# Side-chain swaps in a minibinder for an ArsR-type helix-turn-helix protein

The target was an HTH arsR-type domain-containing protein, a member of a family known for binding DNA. The site combined a helical surface with neighbouring strands and loops, and the binder was an 80-residue miniprotein.

Target sequence: MNVSSGETETAAGQPEGATSSLARLLIDRDEAERLAAVLKAIADPTRLQLLRLIERAPAGEACVADLTDCLGLRQPTVSHHLKVMTEAGLLTRERRGTWVWYAVDRGGLHRVRDILDRAA

Starting binder sequence: MTVDDILLLAIDSGIMNIENYRRAGRGRRLRRRFRRRLLEDLEEFLEIARQELSPEDAERVADRLAELGPEFIDEYLASQ

The two are predicted to dock like this:
Amino acid sequence: MNVSSGETETAAGQPEGATSSLARLLIDRDEAERLAAVLKAIADPTRLQLLRLIERAPAGEACVADLTDCLGLRQPTVSHHLKVMTEAGLLTRERRGTWVWYAVDRGGLHRVRDILDRAA
Amino acid sequence: MTVDDILLLAIDSGIMNIENYRRAGRGRRLRRRFRRRLLEDLEEFLEIARQELSPEDAERVADRLAELGPEFIDEYLASQ
């Protein structure tokens, strides 16, 4: 009886074909780069504050004026942070007439959660 | 971040500030505060450009923002 039916035995100790087995565990390079960009974008105290403010805002969205009032920063500084976060896929932006609104991108935040769950 | 990215952020910021001025009324104190804020914001966008872009591209931002000098802002606010 062939217990391994043509498959390599994976008993304790050093597995056969370790390089091939490890390759199956490798996440895609492009995905790793996207996830790293998201993590870099939130690794900043101001951007963490912005993320939390927008997430908790009514309807999950906020405009730059409200965010500047809360943080006590000048509008260009806040707008620059929001641009960084939007480029990383953490936020979406929408112009409504003369006002620009930002919301958390659920897909972007979900990807961060997935990484952290897998790393734990 | 490109030259155009920073210019668009500056334009968006200006549009929002102008709308705030319109809604707040046309008092001399509000106009002076709004004018000061616009000029200070332009200077801060230029500083961001110097941090994020090459010296050549930051100078392109400076040249484009210089077109929004104090006289232009004063004329625009008077037309509101």
């Amino acid at each position: 009886m062939n217990v391994s039916s043509g498959e390599t035995e994976t008993a304790a100790g050093q597995p056969e074909g370790a390089t091939s087995s490890l390759a199956r565990l490798l996440i895609d390079r492009d995905e790793a780069e996207r996830l790293a960009a998201v993590l870099k974008a939130i690794a900043d105290p101001t951007r963490l504050q912005l993320l939390r403010l927008i997430e908790r805002a009514p309807a999950g969205e906020a405009c730059v004026a409200d965010l500047t009032d809360c943080l006590g920063l000048r509008q260009p500084t806040v707008s620059h942070h929001l641009k960084v976060m939007t480029e990383a896929g953490l936020l979406t932006r929408e112009r409504r007439g003369t006002w620009v609104w930002y919301a958390v991108d659920r897909g972007g935040l979900h990807r961060v959660r997935d990484i952290l769950d897998r790393a734990a | 971040m490109t030259v155009d990215d920073i210019l668009l952020l500056a334009i968006d910021s200006g549009i929002m500030n102008i709308e705030n001025y319109r809604r707040a009324g046309r008092g001399r104190r509000l106009r002076r505060r709004f004018r000061r804020r616009l000029l200070e914001d332009l200077e801060e966008f230029l500083e961001i450009a110097r941090q994020e872009l090459s010296p050549e591209d930051a100078e392109r931002v400076a040249d484009r923002l210089a077109e929004l000098g104090p006289e232009f802002i004063d004329e625009y606010l008077a037309s509101q």

All structures and binding outcomes described here were computed, and none was measured.

At the start, the binder's first helix ran from target S79 and K83, past the basic R93 and R95, to a patch formed by V64, T98, W99 and V100. Its second helix lay against target R74, P76, T77 and H80. Each candidate was made from the current lead, initially the starting design, and compared with it.

## The two helices and the edge of the W99 patch

The candidate carrying L9E and F45V came out behind in the prediction. Binder L9 had rested against target S79 and K83, and binder F45 against target P76. The variant could not be placed reliably, so its contacts were unknown. A charge in place of leucine, or less bulk beside the proline, may have spoiled the packing.

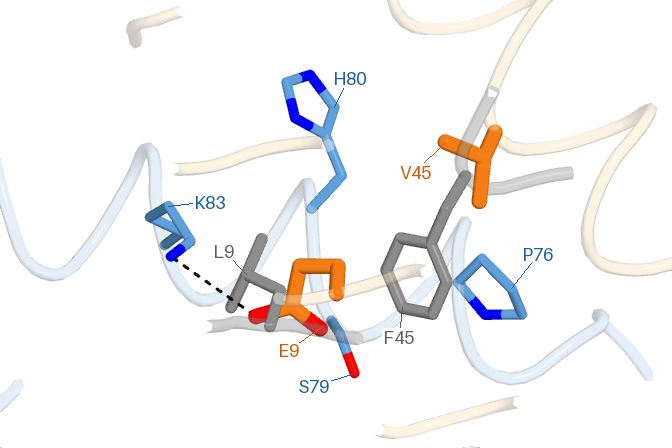
L9E and F45V, with old side chains in gray, new ones in orange, and target P76, S79, H80 and K83 in blue. In every panel, a dashed line is a polar contact in that particular model; the discussion ignores those that don't recur across predictions.

D12E with F45I also finished behind the starting design. Binder D12 had formed salt bridges with target R93 and R95 and touched V100, while binder F45 had covered target P76. No dependable binding arrangement emerged. Glutamate keeps the charge and isoleucine stays nonpolar, which suggested that length or shape mattered in at least one place.

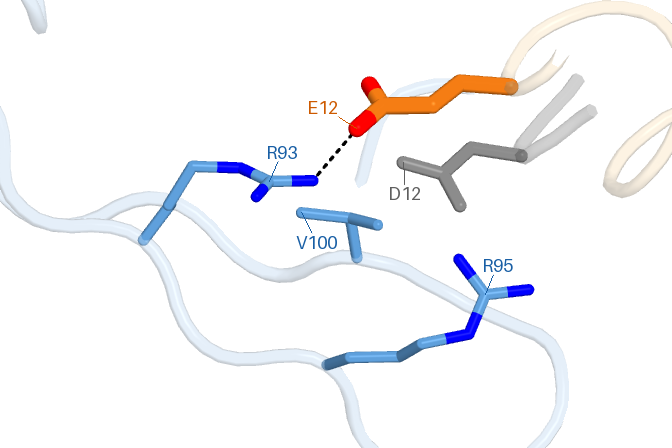
D12E beside target R93, R95 and V100.

Pairing M1I with E19V put the design behind in the prediction. Binder M1, just before the first helix, had leaned on target H80 and K83, and binder E19 on target T98. Both swaps replaced flexible side chains with stiffer, branched ones, but without a trustworthy model of the complex the cause stayed open.

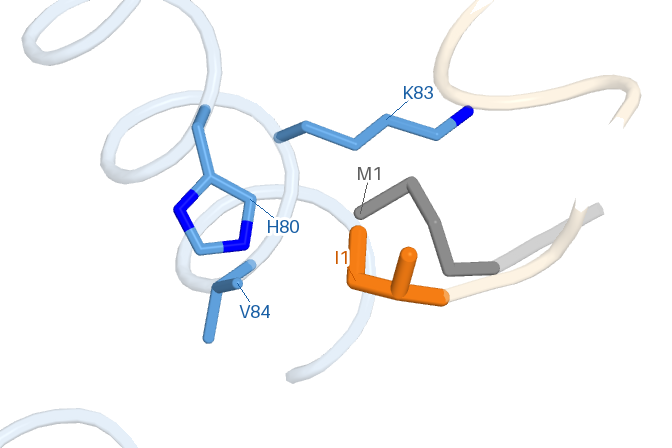
M1I near target H80, K83 and V84.

N20R came out far ahead in the prediction. On the first helix, binder N20 had simply touched target W99. Arginine kept that contact and added a salt bridge to target D69. Its long chain and positive tip probably suited a spot where an aromatic ring lay near an acid. This candidate became the current lead.

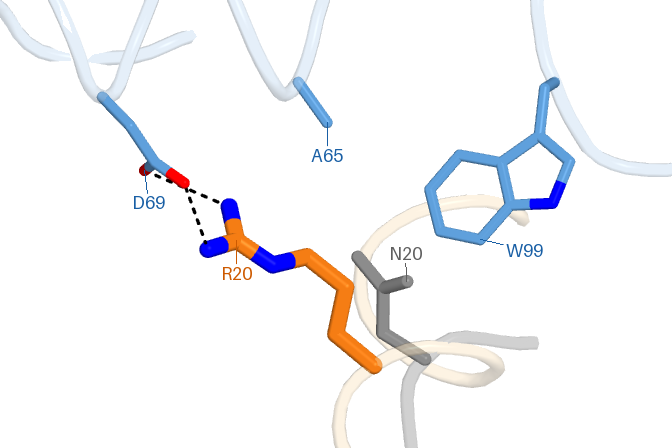
N20R with target A65, D69 and W99.

## The surface around target P76 and H80

L9Y together with F45D fell far behind the current lead. The binder's leucine had met target S79 and K83, and its phenylalanine target P76, but the new side chains could not be located with confidence. Aspartate is a poor partner for a nonpolar proline ring, though the bulkier tyrosine could also have contributed.

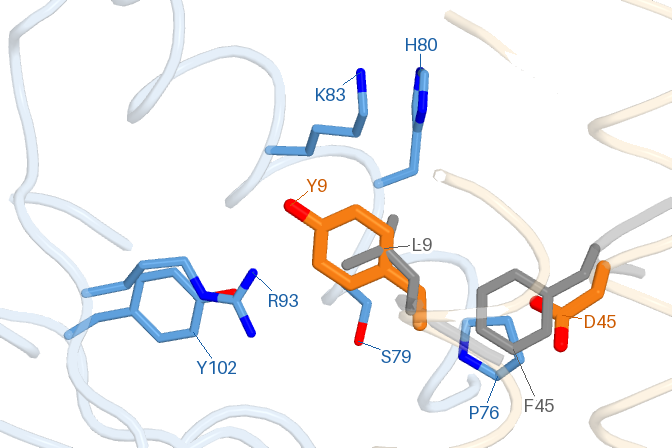
L9Y and F45D among target P76, S79, H80 and K83.

With E52I, the design came out far behind in the prediction. Binder E52, on the second helix, had lain against target H80 and hydrogen-bonded to it. Isoleucine cannot make that side-chain bond, and its nonpolar bulk may have been unwelcome there. The variant's placement was too uncertain to tell these explanations apart.

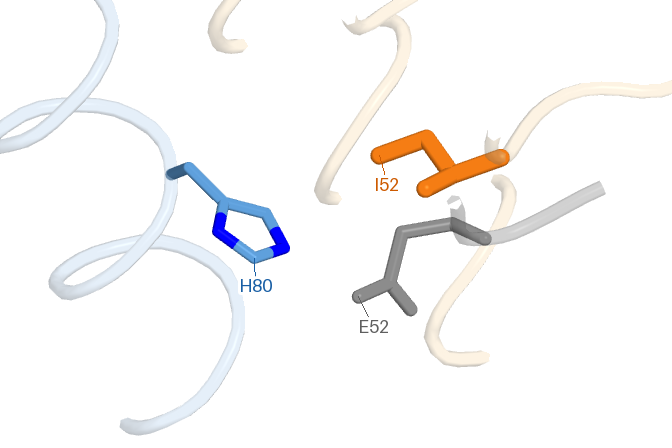
E52I beside target H80, with the variant laid onto the earlier design's pose.

F45L on its own landed far behind. It removed the binder's aromatic ring from target P76, and no convincing complex resulted. Proline often stacks well against aromatic faces, so the likely lesson was that position 45 needed the ring's size or flatness as well as its hydrophobicity.

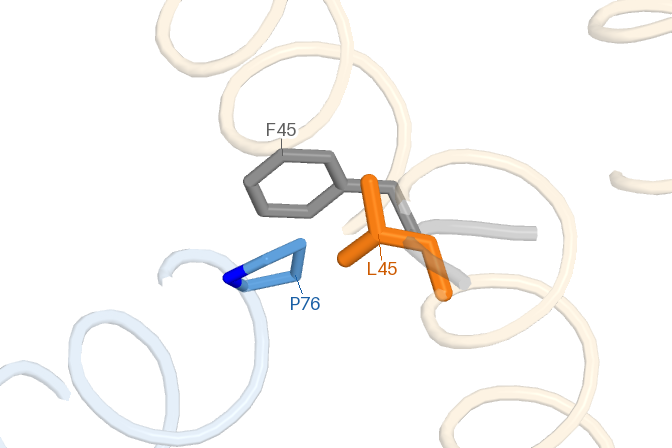
F45L next to target P76.

## From the W99 patch across to target R74

The prediction placed M1H with R20V far behind the current lead. Binder M1 had touched target H80 and K83, while binder R20 had engaged target W99 and D69. The new contacts could not be established. Valine has neither the reach nor the charge to pair with that aspartate, a plausible cost, although the histidine's share was unknown.

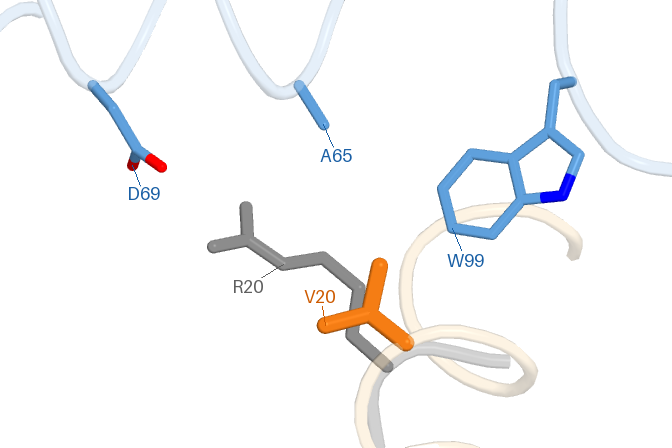
R20V with target A65, D69 and W99.

M16V plus E40S came out far behind as well. Binder M16 had nestled among target V64, W99 and V100, and binder E40 had held target R74 through a salt bridge and a backbone hydrogen bond. The variant had no reliable placement. Shortening either side chain could have weakened its helix's predicted grip.

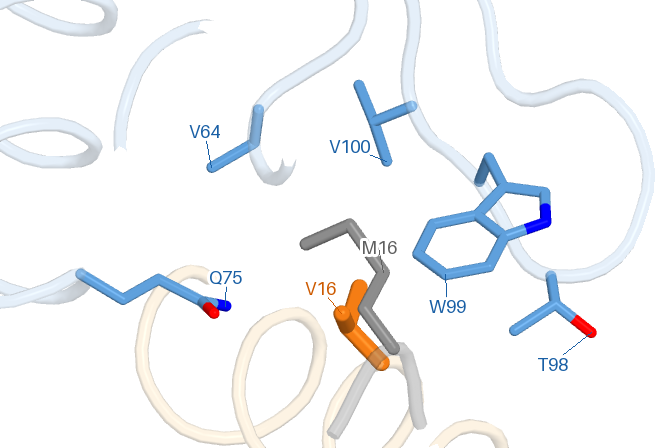
M16V amid target V64, Q75, T98, W99 and V100.

Combining L9Y and F45V left the design far behind in the prediction. Binder Y9 kept leucine's contacts with target S79 and K83, reached P76 and H80, and hydrogen-bonded to the histidine. Binder V45 still touched target P76. Elsewhere, binder D12 left target V100, and target R74 lost its salt bridge with binder E44 and its backbone hydrogen bond with binder E40, despite gaining packing from the latter. The local gains apparently came at the expense of the wider fit.

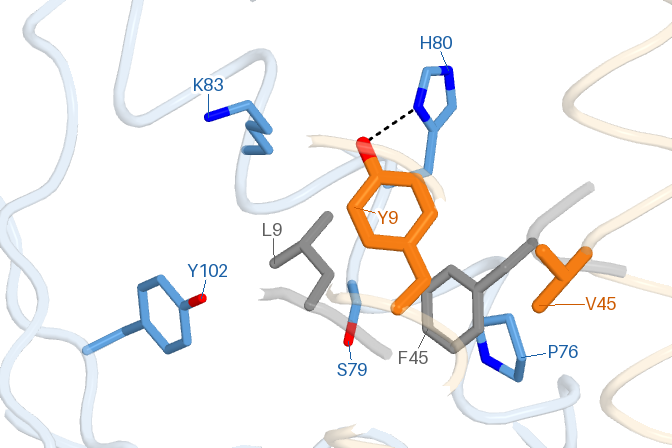
L9Y and F45V facing target P76, S79, H80 and K83.

R37N with E52T came out ahead in the prediction. Binder R37, on the second helix, had made no lasting contact, whereas asparagine formed backbone and side-chain hydrogen bonds with target R74. A neutral amide plausibly suited that positive neighbour better than another arginine did. Binder T52 only grazed target H80, so the glutamate's hydrogen bond was dispensable in this setting. Binder L9 also lost target K83, and binder E40 its backbone bond to target R74. Neither swap was tested alone, and both passed into the current lead.

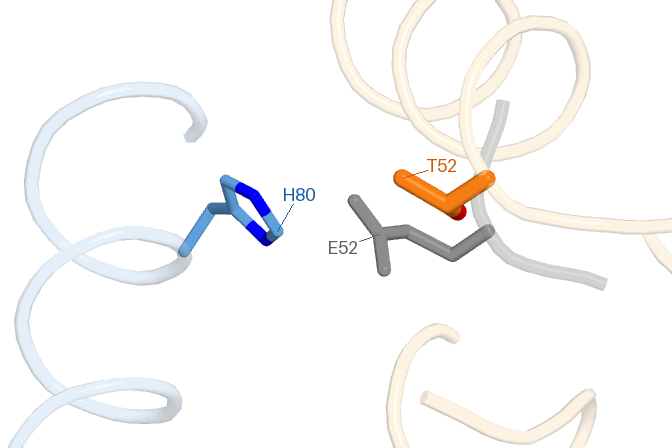
E52T beside target H80.

## Target Q75 and the contacts on either side

The pair N17Y and I48M ended far behind the current lead. Binder position 17 still only brushed target Q75, and position 48 still rested on target P76 and H80, so local contacts explained little. However, binder S13 and N37 lost their backbone hydrogen bonds to target Q75 and R74, respectively, and binder M16 lost target V100. The new side chains may have nudged the helices out of position.

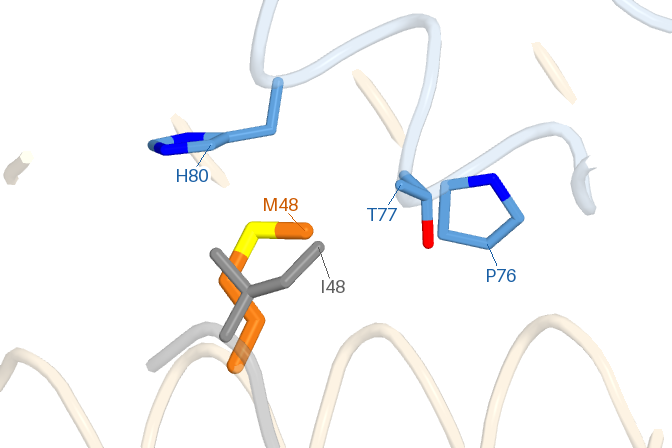
I48M against target P76, T77 and H80.

R20H came out far behind in the prediction. The binder's arginine had contacted target A65 and W99 and paired with D69. Histidine retained only W99, and renewed contact between binder L9 and target K83 did not compensate. Like asparagine and valine, histidine is shorter than arginine and usually uncharged, supporting the inference that this position benefited from a positive group able to reach the acid.

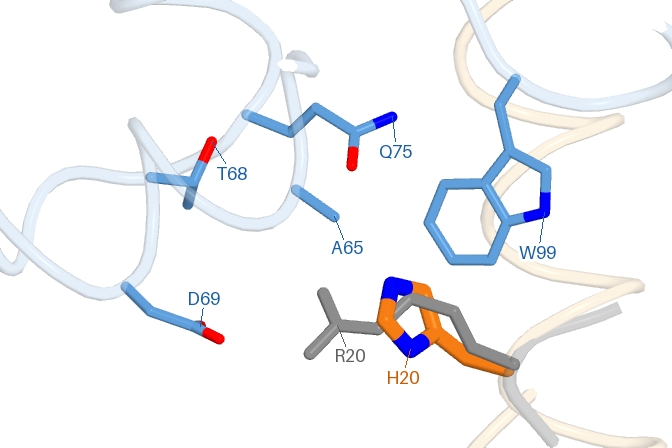
R20H near target A65, D69 and W99.

Making M16E and N37R together sent the design far behind. Binder E16 gave up methionine's packing with target V64 and V100, instead touching T98 alongside W99 and hydrogen-bonding to Q75 and the V100 backbone. The restored binder R37 did not hold target R74. Binder R20 also lost its salt bridge to target D69, and binder S13 its backbone bond to target Q75. New polar bonds seemed a poor exchange for these losses, though either swap could have been responsible.

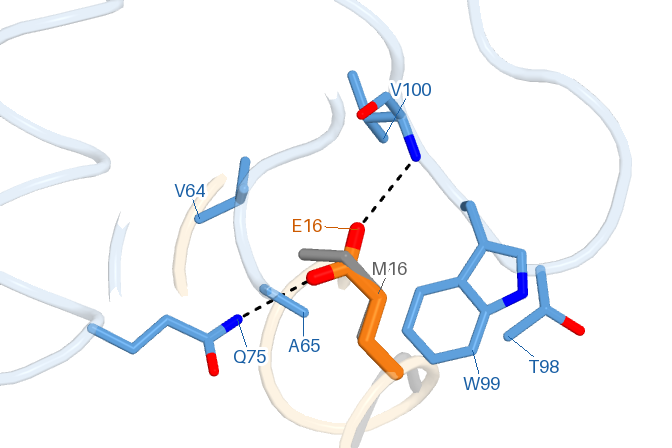
M16E among target V64, Q75, T98, W99 and V100.

For N37Y, the predicted result was far behind the current lead. Binder N37 had hydrogen-bonded to target R74, and the tyrosine variant gave no credible bound arrangement. Since arginine had also made no steady contact from here, a compact polar side chain appeared to fit best.

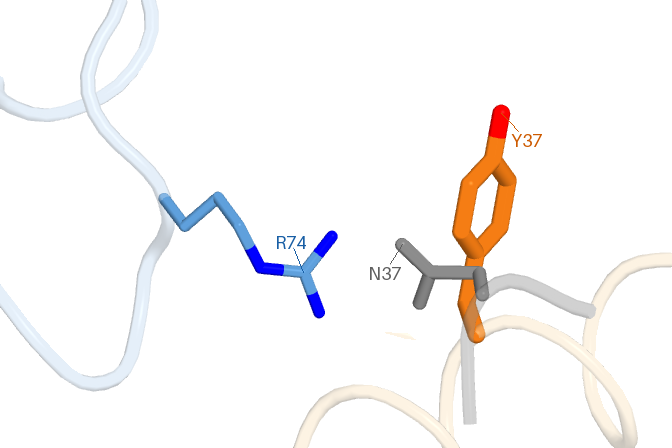
N37Y beside target R74.

## The side facing target R93, R95 and T98

S13Y with I15H came out about level in the prediction, and the current lead was retained. Binder Y13 lay against target Q75 in place of serine's hydrogen bonds, while binder H15 only skimmed target T98, where isoleucine had packed. Binder N37 lost its side-chain bond to target R74. Either these contacts mattered little or the tyrosine's packing offset their loss.

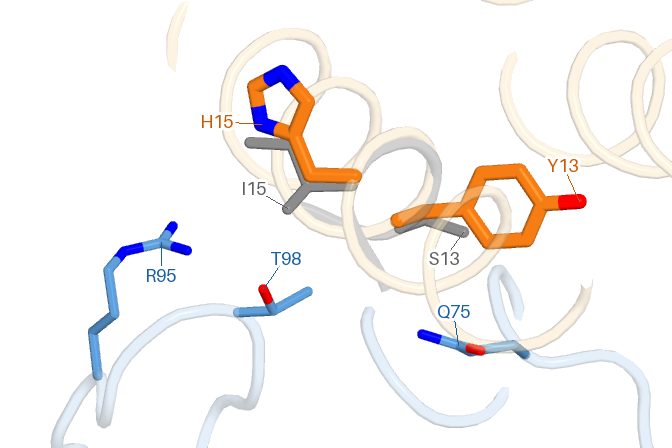
S13Y and I15H with target Q75, R95 and T98.

M1W and I15R together dropped far behind. Binder W1 touched target H80 and K83, where methionine in the current lead touched only H80. Binder R15 abandoned isoleucine's contact with target T98 and brought a positive charge close to target R95. Repulsion was a reasonable explanation, but a cost from the bulky tryptophan could not be excluded.

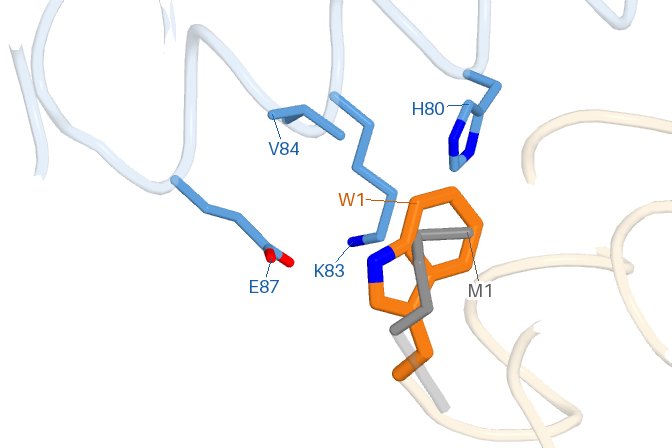
M1W near target H80, K83, V84 and E87.

L8E with I15H came out ahead in the prediction. Binder L8, on the first helix, had lacked a steady partner, and glutamate gained a salt bridge to target R93. Binder H15 again made only glancing contact with target T98. An extra acid facing the basic patch was the likelier source of the gain, although L8E was never tested alone. Both swaps were kept.

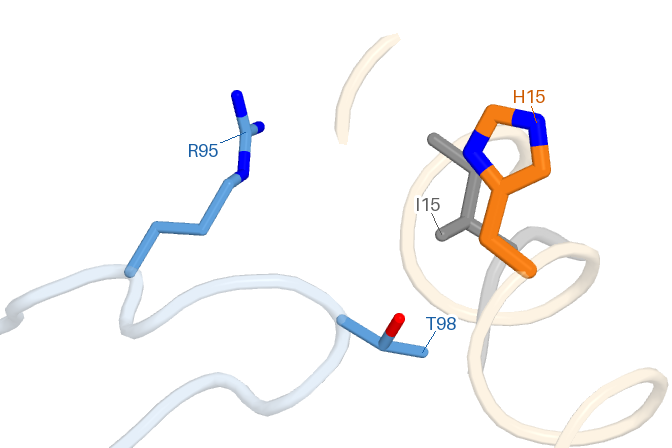
I15H beside target R95 and T98.

The candidate with M16I and I48G finished far behind the current lead. Binder M16 had spanned target V64, T98, W99 and V100, whereas isoleucine met only Q75 and W99. Glycine removed binder I48's packing against target P76 and H80, and binder M1 also lost that histidine. Thinner nonpolar packing on both helices probably hurt, perhaps compounded by glycine's tendency to loosen a helix.

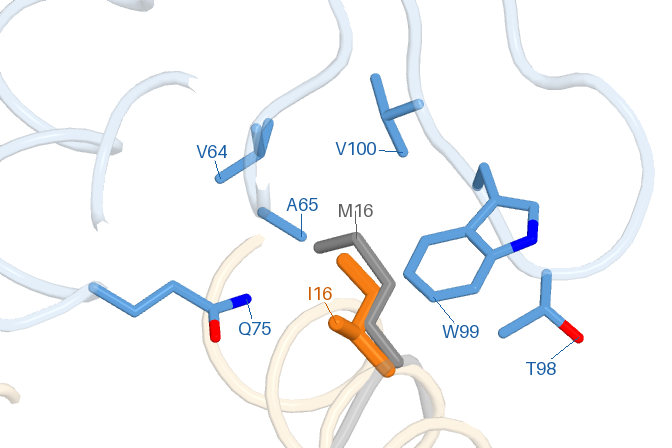
M16I amid target V64, Q75, T98, W99 and V100.

## The interface as a whole

The best design overall carried L8E, I15H, N20R, R37N and E52T. It came out far ahead of the start in the prediction, with a confidently modelled interface.

Final binder sequence: MTVDDILELAIDSGHMNIERYRRAGRGRRLRRRFRRNLLEDLEEFLEIARQTLSPEDAERVADRLAELGPEFIDEYLASQ

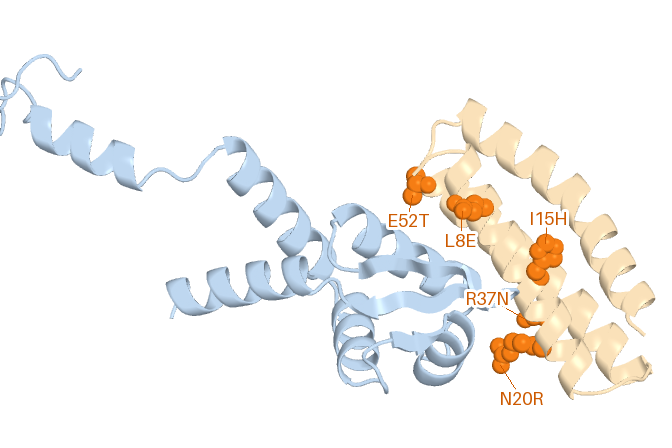
The whole final complex, with the target in pale blue, the binder in pale orange and side chains that differ from the start as orange spheres.

On the binder's first helix, the predictions favored complementary charges around a nonpolar centre. Acids at binder positions 8 and 12 paired with target R93, and the aspartate at 12 also reached target R95. A flexible methionine at 16 fitted the target patch of V64, T98, W99 and V100. Arginine at 20, the clearest gain from a single swap, lay along target W99 and reached D69.

On the second helix, they favored a small hydrogen-bonding residue at binder position 37, which joined the acids at 40, 41 and 44 around target R74. Phenylalanine at 45 and isoleucine at 48 covered target P76, with the isoleucine extending to H80.

The choices to avoid, judging from single swaps in the binder, were histidine at 20, tyrosine at 37, leucine at 45 and isoleucine at 52. Paired swaps argued less firmly against replacing binder M1, L9, D12, M16 or I48, or putting a positive charge at position 15 near target R95. Overall, the predictions favored keeping the nonpolar contacts intact while adding polar partners of suitable length and charge around them.